# Fitting a helical minibinder to Ligilactobacillus dUTPase

This site on Ligilactobacillus dUTPase posed a problem of mixed chemistry. A loop presented a tryptophan and lysines, while the adjoining helices set hydrophobic side chains beside histidines and aspartates. A binder had to cover greasy surface without stranding polar groups.

Target sequence: MKVNEMSVIARHAMLPSYISMANFSERERQAALYTDLSLSVSELFLEVQSDKSQVILDKFCNSVCRFLLVASSQNLLDKFLLDKIQFAQFKNKWASKSFNTVYLIMEQQILNAYFKHQMDDLIHAWHMLLKFGAVDLRFSEEEIEDRFFQLFSK

Starting binder: NSSASSSEAVDRLLQQLKQEFPDVDIDVYFDIQQIIYEGGEDVEEDLREFVEDNVSEEDARRMMKILRAYLASQ

Co-folded model of the target and the binder:
């Protein structure tokens, strides 16, 4: 996956925060980035039961974008890099039996990264999102990349 | 709340696995966590299939011994 190129695009997209910020301190910027990531994942999971595969893909790509913004802010982008072999290995993973469990674990991992500085949780939540997209939502790596570039490059 | 004791038991299990298998990818431990929380009647079989696909045959046997002991204690 073209994670380096996608991260540059994510930073230039200048996506708005979900919650208006009263100040722009570094602490508040970090809190907003994690809040935006958490809410983007929530929006995805609200949509995953619909028949609208394109809307689901758009919400999925938005979560990818928000993950890359958090990774960049934490200087973790090198830990988010994926080659074709690593992405193909996600496709070999089991199909989730509980989307509620996937959602709850992802949110716990995002919050552990924010409050406890457990960056391994953030990295796994990233892999969890990609596995969810590849196996449970059945998106190809190419579909994700192409739609990501369509949504955020312009 | 009471989820803390259940979460603590899973955290201790994952910590034990990390100590026994230090070269195993950390994603394996988090994926084991997800399978346990998903649960169901076939959770042991689901764990066995996952572990056998993601670690060596020798490591898989040793991991499953620990995982079966955890499941029996629940």
């Amino acid at each position: 996956m073209k994670v380096n190129e996608m991260s540059v695009i994510a930073r230039h997209a200048m996506l708005p925060s979900y919650i208006s910020m009263a100040n722009f301190s570094e602490r508040e910027r970090q809190a907003a980035l994690y809040t935006d990531l958490s809410l983007s994942v929530s929006e995805l999971f609200l949509e995953v039961q619909s028949d609208k595969s394109q809307v689901i893909l758009d919400k999925f790509c938005n979560s990818v974008c928000r993950f890359l913004l958090v990774a960049s802010s934490q200087n973790l982008l090198d830990k988010f890099l994926l080659d074709k072999i690593q992405f193909a290995q996600f496709k070999n993973k089991w199909a989730s039996k509980s989307f509620n469990t996937v959602y709850l674990i992802m949110e716990q991992q995002i919050l552990n990264a924010y409050f406890k500085h457990q960056m391994d949780d953030l990295i796994h939540a990233w892999h969890m999102l990609l596995k969810f997209g590849a196996v449970d939502l059945r998106f190809s790596e190419e579909e994700i990349e192409d739609r990501f570039f369509q949504l955020f490059s312009k | 709340n009471s989820s803390a004791s259940s979460s603590e038991a899973v955290d201790r299990l994952l910590q034990q696995l990390k100590q026994e298998f230090p070269d195993v990818d950390i994603d394996v431990y988090f994926d084991i966590q997800q399978i346990i929380y998903e649960g169901g009647e076939d959770v042991e079989e689901d764990l066995r299939e996952f572990v056998e696909d993601n670690v060596s045959e020798e490591d898989a046997r040793r991991m499953m011994k620990i995982l079966r002991a955890y499941l029996a204690s629940q």

Nothing was measured at the bench; all structures and outcomes were computed. The binder had 74 residues, so every residue numbered above that belongs to the target. Each trial began from the best design so far, called the baseline.

## Trial 1: Q34R and D53S

Q34, on the binder's second helix, lay against target W94, I105 and M128 and hydrogen-bonded to S96; D53, on the third, had no lasting contact. Introduced together, the swaps were a predicted setback for binding and were dropped. R34 reached the A95 backbone but left S96 and M128, while binder D31 switched its salt bridge from K93 to K131. Arginine may have displaced its neighbours.

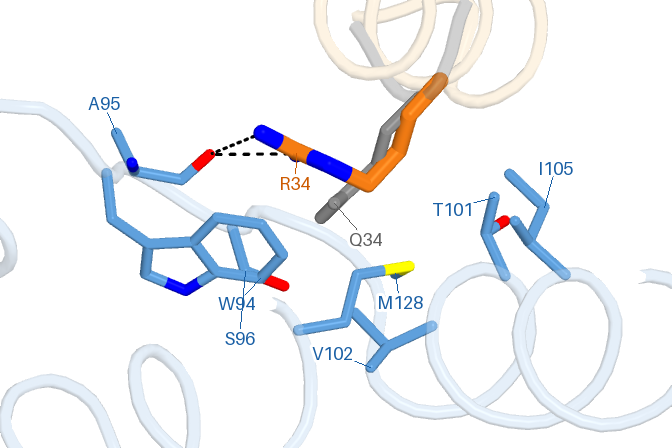
Q34R is shown near W94, I105 and M128, with the old side chain gray, the new one orange and target residues blue. These views use one predicted model apiece and draw its polar contacts as dashes; some don't hold up in repeat predictions, and the text doesn't count them.

## Trial 2: I26S and E49N

I26, on helix 2, rested against target D120, while E49, on helix 3, had no regular partner. Carrying both swaps, the modelled complex appeared about as stable as the baseline, which stayed. S26 only grazed D120, suggesting that the isoleucine's packing was dispensable.

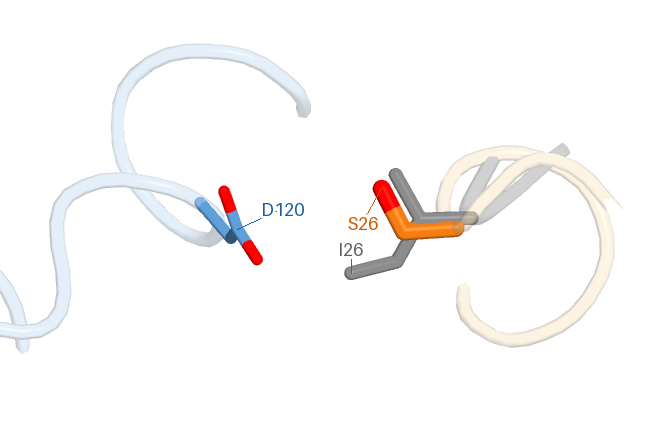
I26S is shown beside target D120.

## Trial 3: Q33M, Q34R and E49N

Q33 brushed target I105, Q108 and Q109, Q34 engaged W94, S96, I105 and M128, and E49 was free. Predicted binding under these swaps was impaired, and none was kept. M33 settled onto I105, but R34 again lost S96 and M128, and D31 again left K93. The repetition pointed toward arginine.

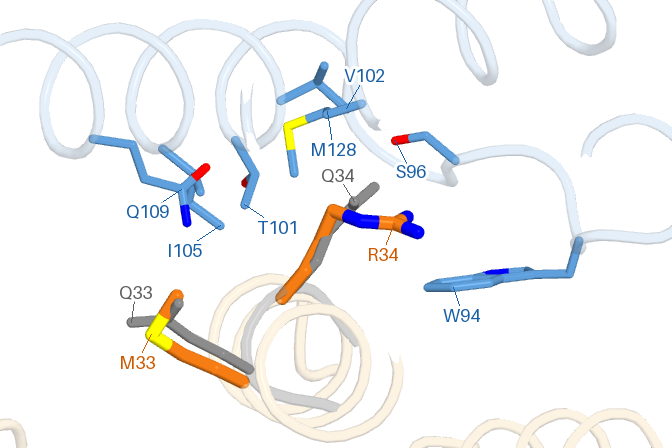
Q34R and Q33M are shown with target W94, I105 and Q109.

## Trial 4: D53S and R62K

Neither D53 nor R62, on helix 4, consistently met the target. The pair was a neutral change for computed binding, leaving the baseline unchanged. Neither replacement found a partner, which probably explained the tolerance.

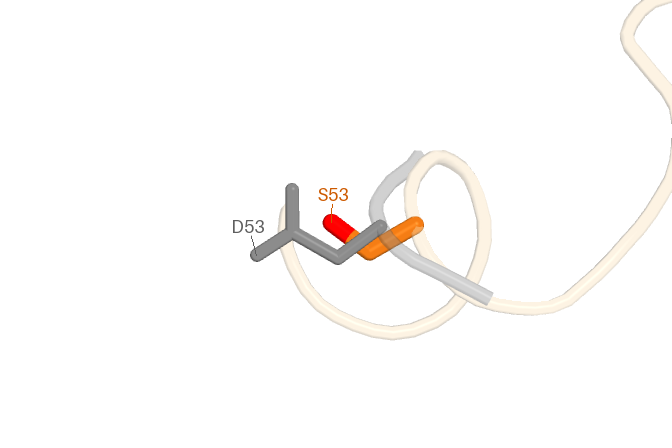
D53S is shown with no target residue near enough to draw.

## Trial 5: D31E, I35L and E38M

D31 paired with target K93 and, like I35, leaned on W94. E38 hydrogen-bonded to W94 and the K97 backbone. With these swaps, the predicted complex appeared far less stable than the baseline, and they were discarded. The binder shifted: E31 held W94 but not K93, L35 left W94, and D27 lost its bonds to H124 and H127. M38 touched K97 and S98, but presumably could not replace the carboxylate's hydrogen bonds.

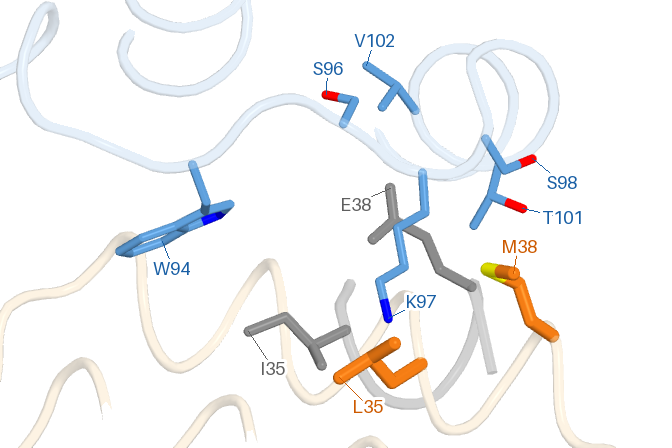
E38M and I35L are shown with target W94, K97 and S98.

## Trial 6: F30W, Y37L and E38Q

Along helix 2, F30 covered target D120, D121 and H124, Y37 met I105, and E38 held the W94 loop. Expected binding was severely impaired, so the baseline stood. The binder could not be placed reliably, leaving no contacts to explain why.

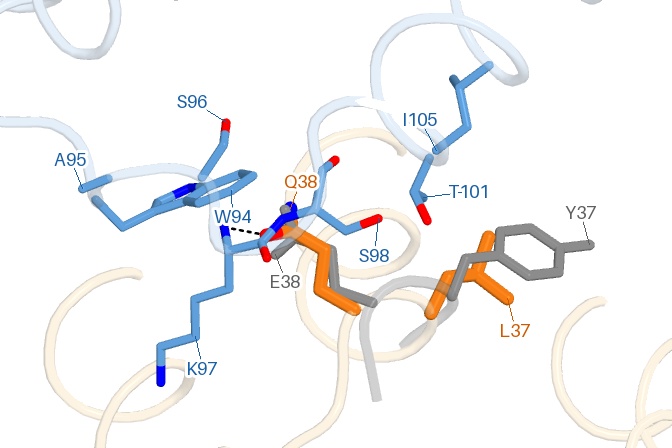
E38Q and Y37L are shown with target W94, K97 and I105.

## Trial 7: I26S and F50L

I26 touched target D120, and F50, on helix 3, lay against W94. These swaps were an improvement for predicted binding, and both entered the baseline. S26 skimmed D120 and L50 made no persistent contact, but binder D46 now leaned on W94, and E38 took over Q34's bond to S96. The smaller leucine may have let the loop seat differently, though it was not tested alone.

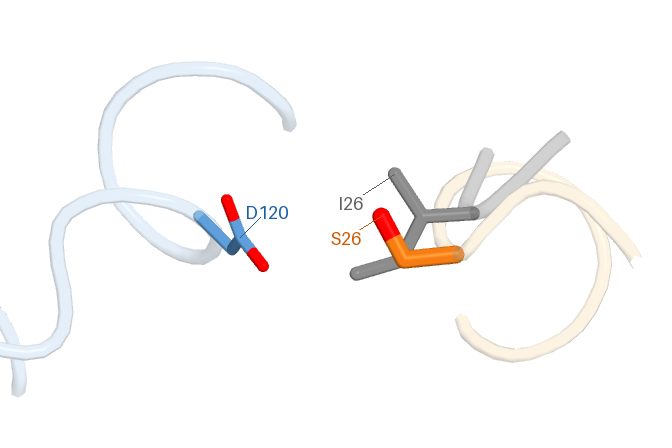
I26S is shown next to target D120.

## Trial 8: S26R, D27N and F30I

S26 grazed target D120, D27 hydrogen-bonded to H124 and H127, and F30 spanned D120, D121 and H124. Carrying these swaps, the modelled complex appeared less stable than the baseline, which was retained. R26 gained a salt bridge to D121 and a bond to Q118, but N27 and I30 merely rested on H124. The new charge pair apparently could not repay the lost histidine bonds and packing.

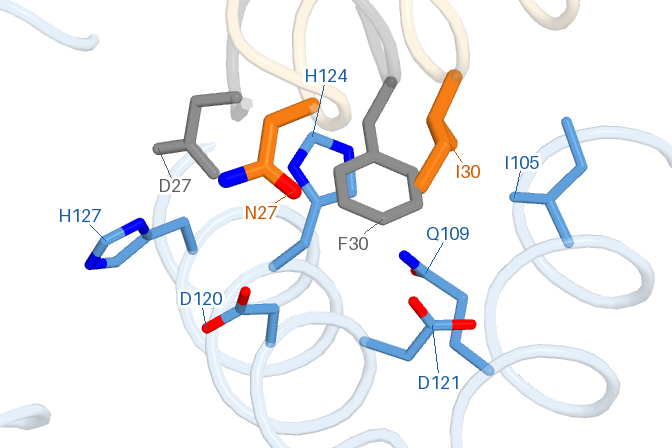
F30I and D27N are shown with target D120, D121, H124 and H127.

## Trial 9: F30N, Y37V and D46F

F30 and Y37 lay on the target's helices, while D46 touched W94 and paired with K97. Computed binding was greatly impaired, and the swaps were dropped. No dependable arrangement emerged, so the cause was uncertain; removing both aromatic contacts and a salt bridge was plausibly too much.

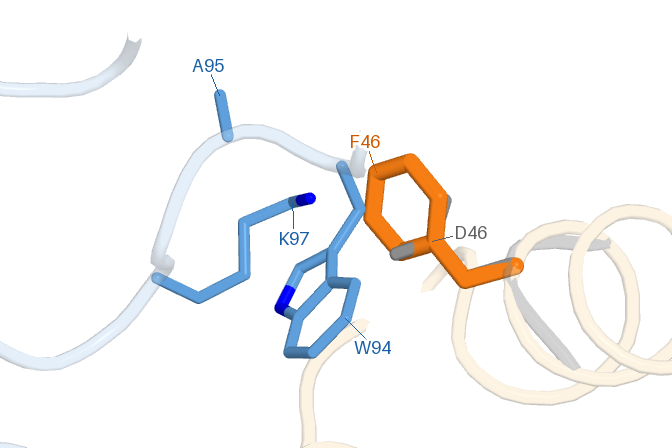
D46F is shown near target W94, A95 and K97, with the variant laid onto the earlier design's pose.

## Trial 10: D31N

D31 formed a salt bridge with target K93 and sat against W94. This lone swap was a large predicted setback for binding and was not kept. N31 retained W94 and hydrogen-bonded to H124, but the bridge vanished, as did E38's bond to S96 and D46's packing on W94. Since asparagine nearly matches aspartate in size, charge was the likely difference.

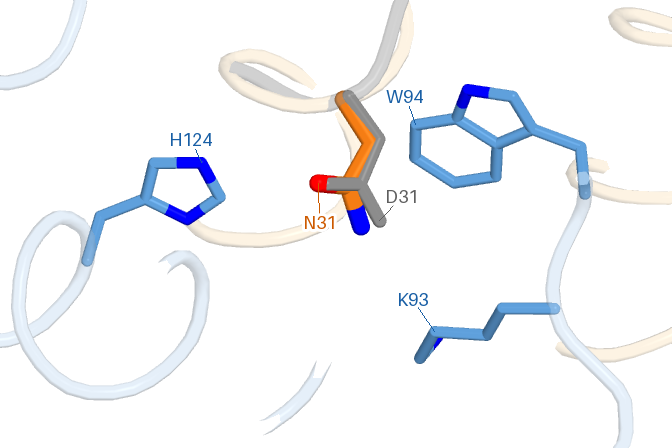
D31N is shown among target K93, W94 and H124.

## Trial 11: D31T, Q34I and D46I

D31 and D46 paired with target K93 and K97 respectively, and Q34 contacted W94 and I105. The resulting complex appeared far less stable in the prediction, so the baseline remained. Its geometry was too uncertain to read, although losing both lysine partners was a plausible cause.

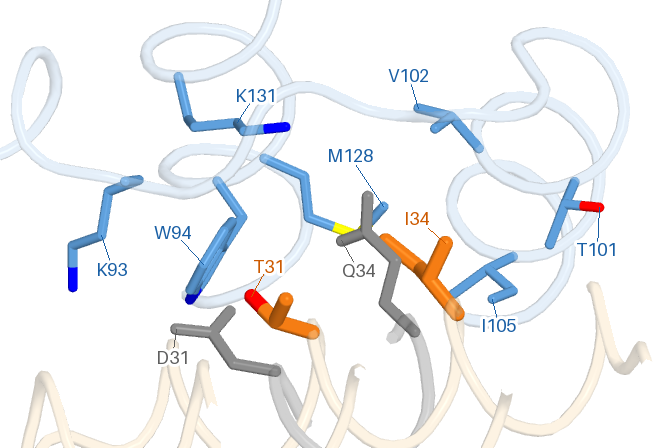
Q34I and D31T are shown with target K93, W94 and I105.

## Trial 12: D27S, Q34I and E38I

D27 bonded to target H124 and H127, Q34 met W94 and I105, and E38 bonded to W94, S96 and the K97 backbone. Modelled binding was sharply impaired, and the variant was set aside. No trustworthy placement was found. Isoleucine cannot make glutamate's side-chain hydrogen bonds, which may have contributed.

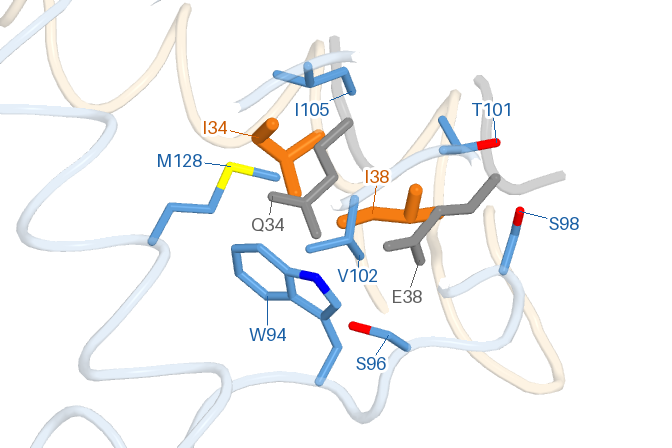
E38I and Q34I are shown with target W94, S96 and I105.

## Trial 13: D31E and E38D

D31 held target K93, while E38 reached across the loop from W94 to T101. Exchanging the acids was a major setback for expected binding, and the baseline stayed. E31 kept the K93 bridge, while D38 bonded to the K97 and S98 backbone but missed W94, S96 and T101. With charge conserved, side-chain length seemed to matter at one or both positions.

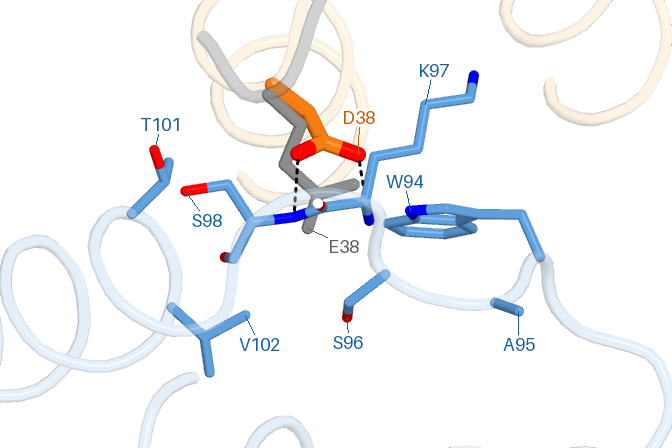
E38D is shown with target W94, S96, K97 and S98.

## Trial 14: Q33M

In this baseline, Q33 had no lasting target contact. Carrying methionine there, the predicted complex appeared more stable and became the baseline. M33 just brushed I105, Q34 regained M128, and D31 replaced D27 as hydrogen-bond partner to H124. A nonpolar neighbour probably suited I105, and the result further implicated Q34R in trial 3.

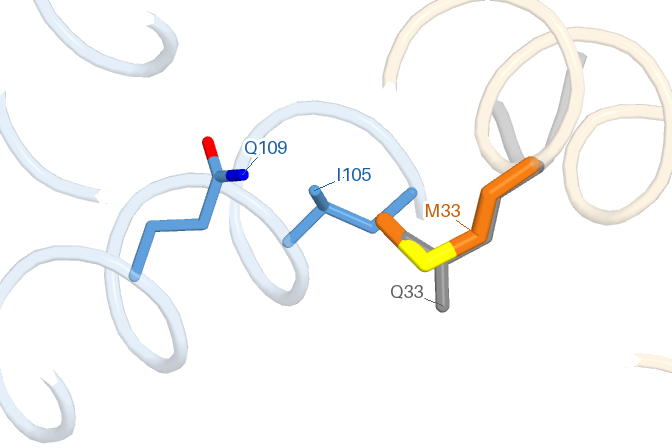
Q33M is shown beside target I105 and Q109.

## Trial 15: S6L, F30M and E49N

F30 covered target D120, D121 and H124, whereas S6, on helix 1, and E49 had no steady partners. Computed binding was improved, and all three swaps were carried forward. M30 touched the same residues, and L6 and N49 stayed unengaged. Flexible methionine may have fitted better, but the contacts did not explain the gain.

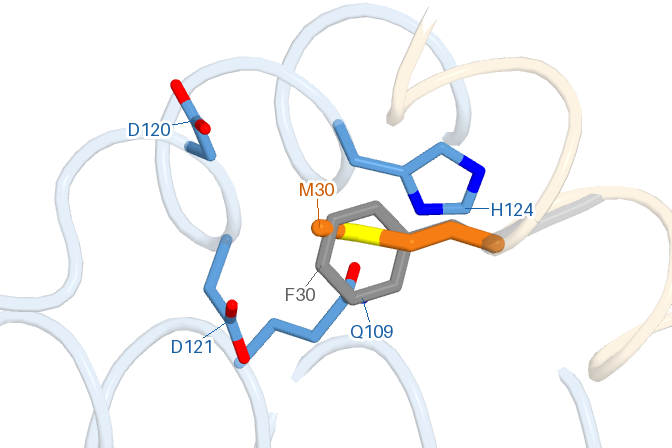
F30M is shown against target D120, D121 and H124.

## Trial 16: M30Q, E38F and L50F

M30 lay on target D120, D121 and H124, E38 hydrogen-bonded to the loop, and L50 grazed W94. These swaps were a severe predicted setback for binding and were discarded. The binder's position was unresolved, though a bulky ring plausibly suited the loop's polar groups poorly.

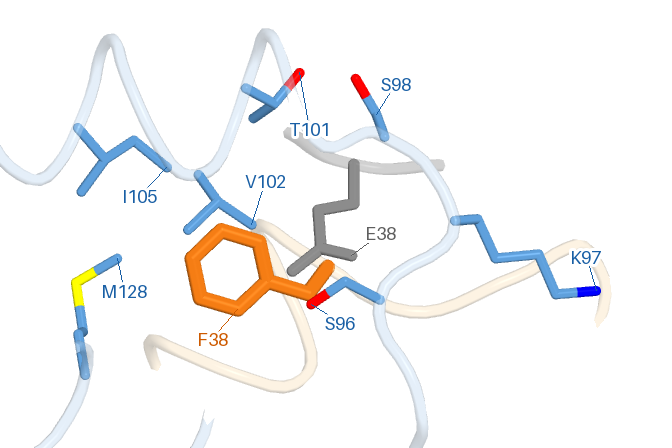
E38F is shown with target S96, K97, S98 and T101.

## Trial 17: Q34R and E41D

Q34 nestled against target W94, I105 and M128, while E41, in a binder loop, had no regular contact. With both swaps, the modelled complex appeared far less stable than the baseline, which stood. R34 bonded to the A95 backbone, D27 and D31 paired with K131, and M30 left D120 and D121. As in every Q34R variant, D31 lost K93, suggesting that K131 was a poor substitute.

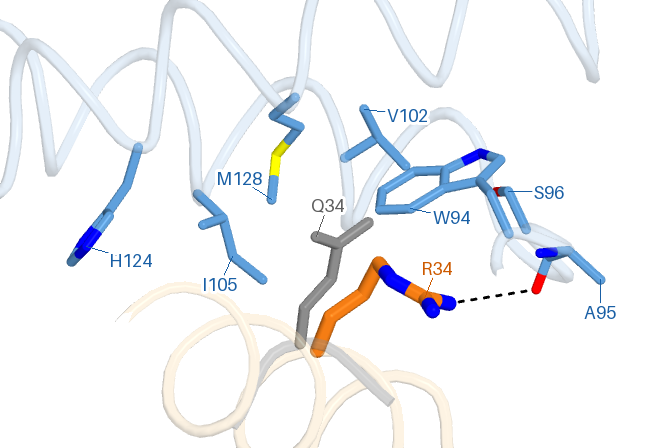
Q34R is shown with target W94, A95, I105 and M128.

## The final design and what the target wants

The best design came from trial 15 and carried S6L, I26S, F30M, Q33M, E49N and F50L. Its predicted binding was far better than the starting binder's, with a confidently modelled interface.

Final binder: NSSASLSEAVDRLLQQLKQEFPDVDSDVYMDIMQIIYEGGEDVEEDLRNLVEDNVSEEDARRMMKILRAYLASQ

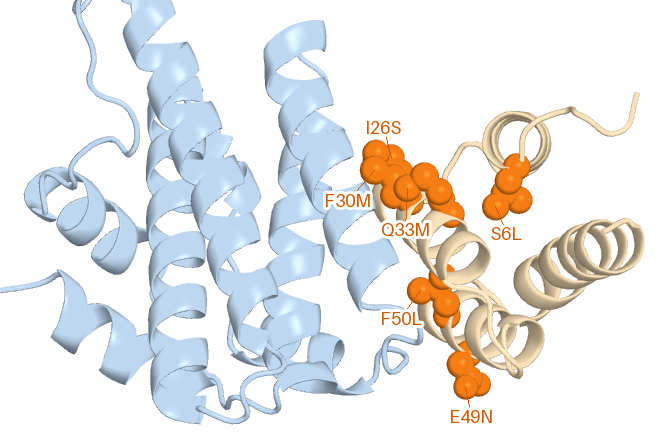
The whole final complex is shown with the target pale blue, the binder pale orange and side chains that differ from the start as orange spheres.

The predictions favored a second helix that gripped the target's W94 loop with acids of suitable length: aspartate at 31 for K93, and glutamate at 38 for W94, S96 and the K97 backbone. D46 added a bridge to K97 from helix 3. The evidence was cleanest for D31; every replacement of E38 or D46 fared much worse, but always alongside other swaps.

Against the target's helices, they favored Q34 reaching I105 and M128, methionine at 33 and tyrosine at 37 on I105, methionine or phenylalanine at 30 across D120, D121 and H124, and D27 bonded to H127. I35 helped cover W94, while positions 26 and 50 accepted smaller side chains. They disfavored arginine at 34, neutralizing D31, and combinations that traded the loop's polar partners for hydrophobic bulk.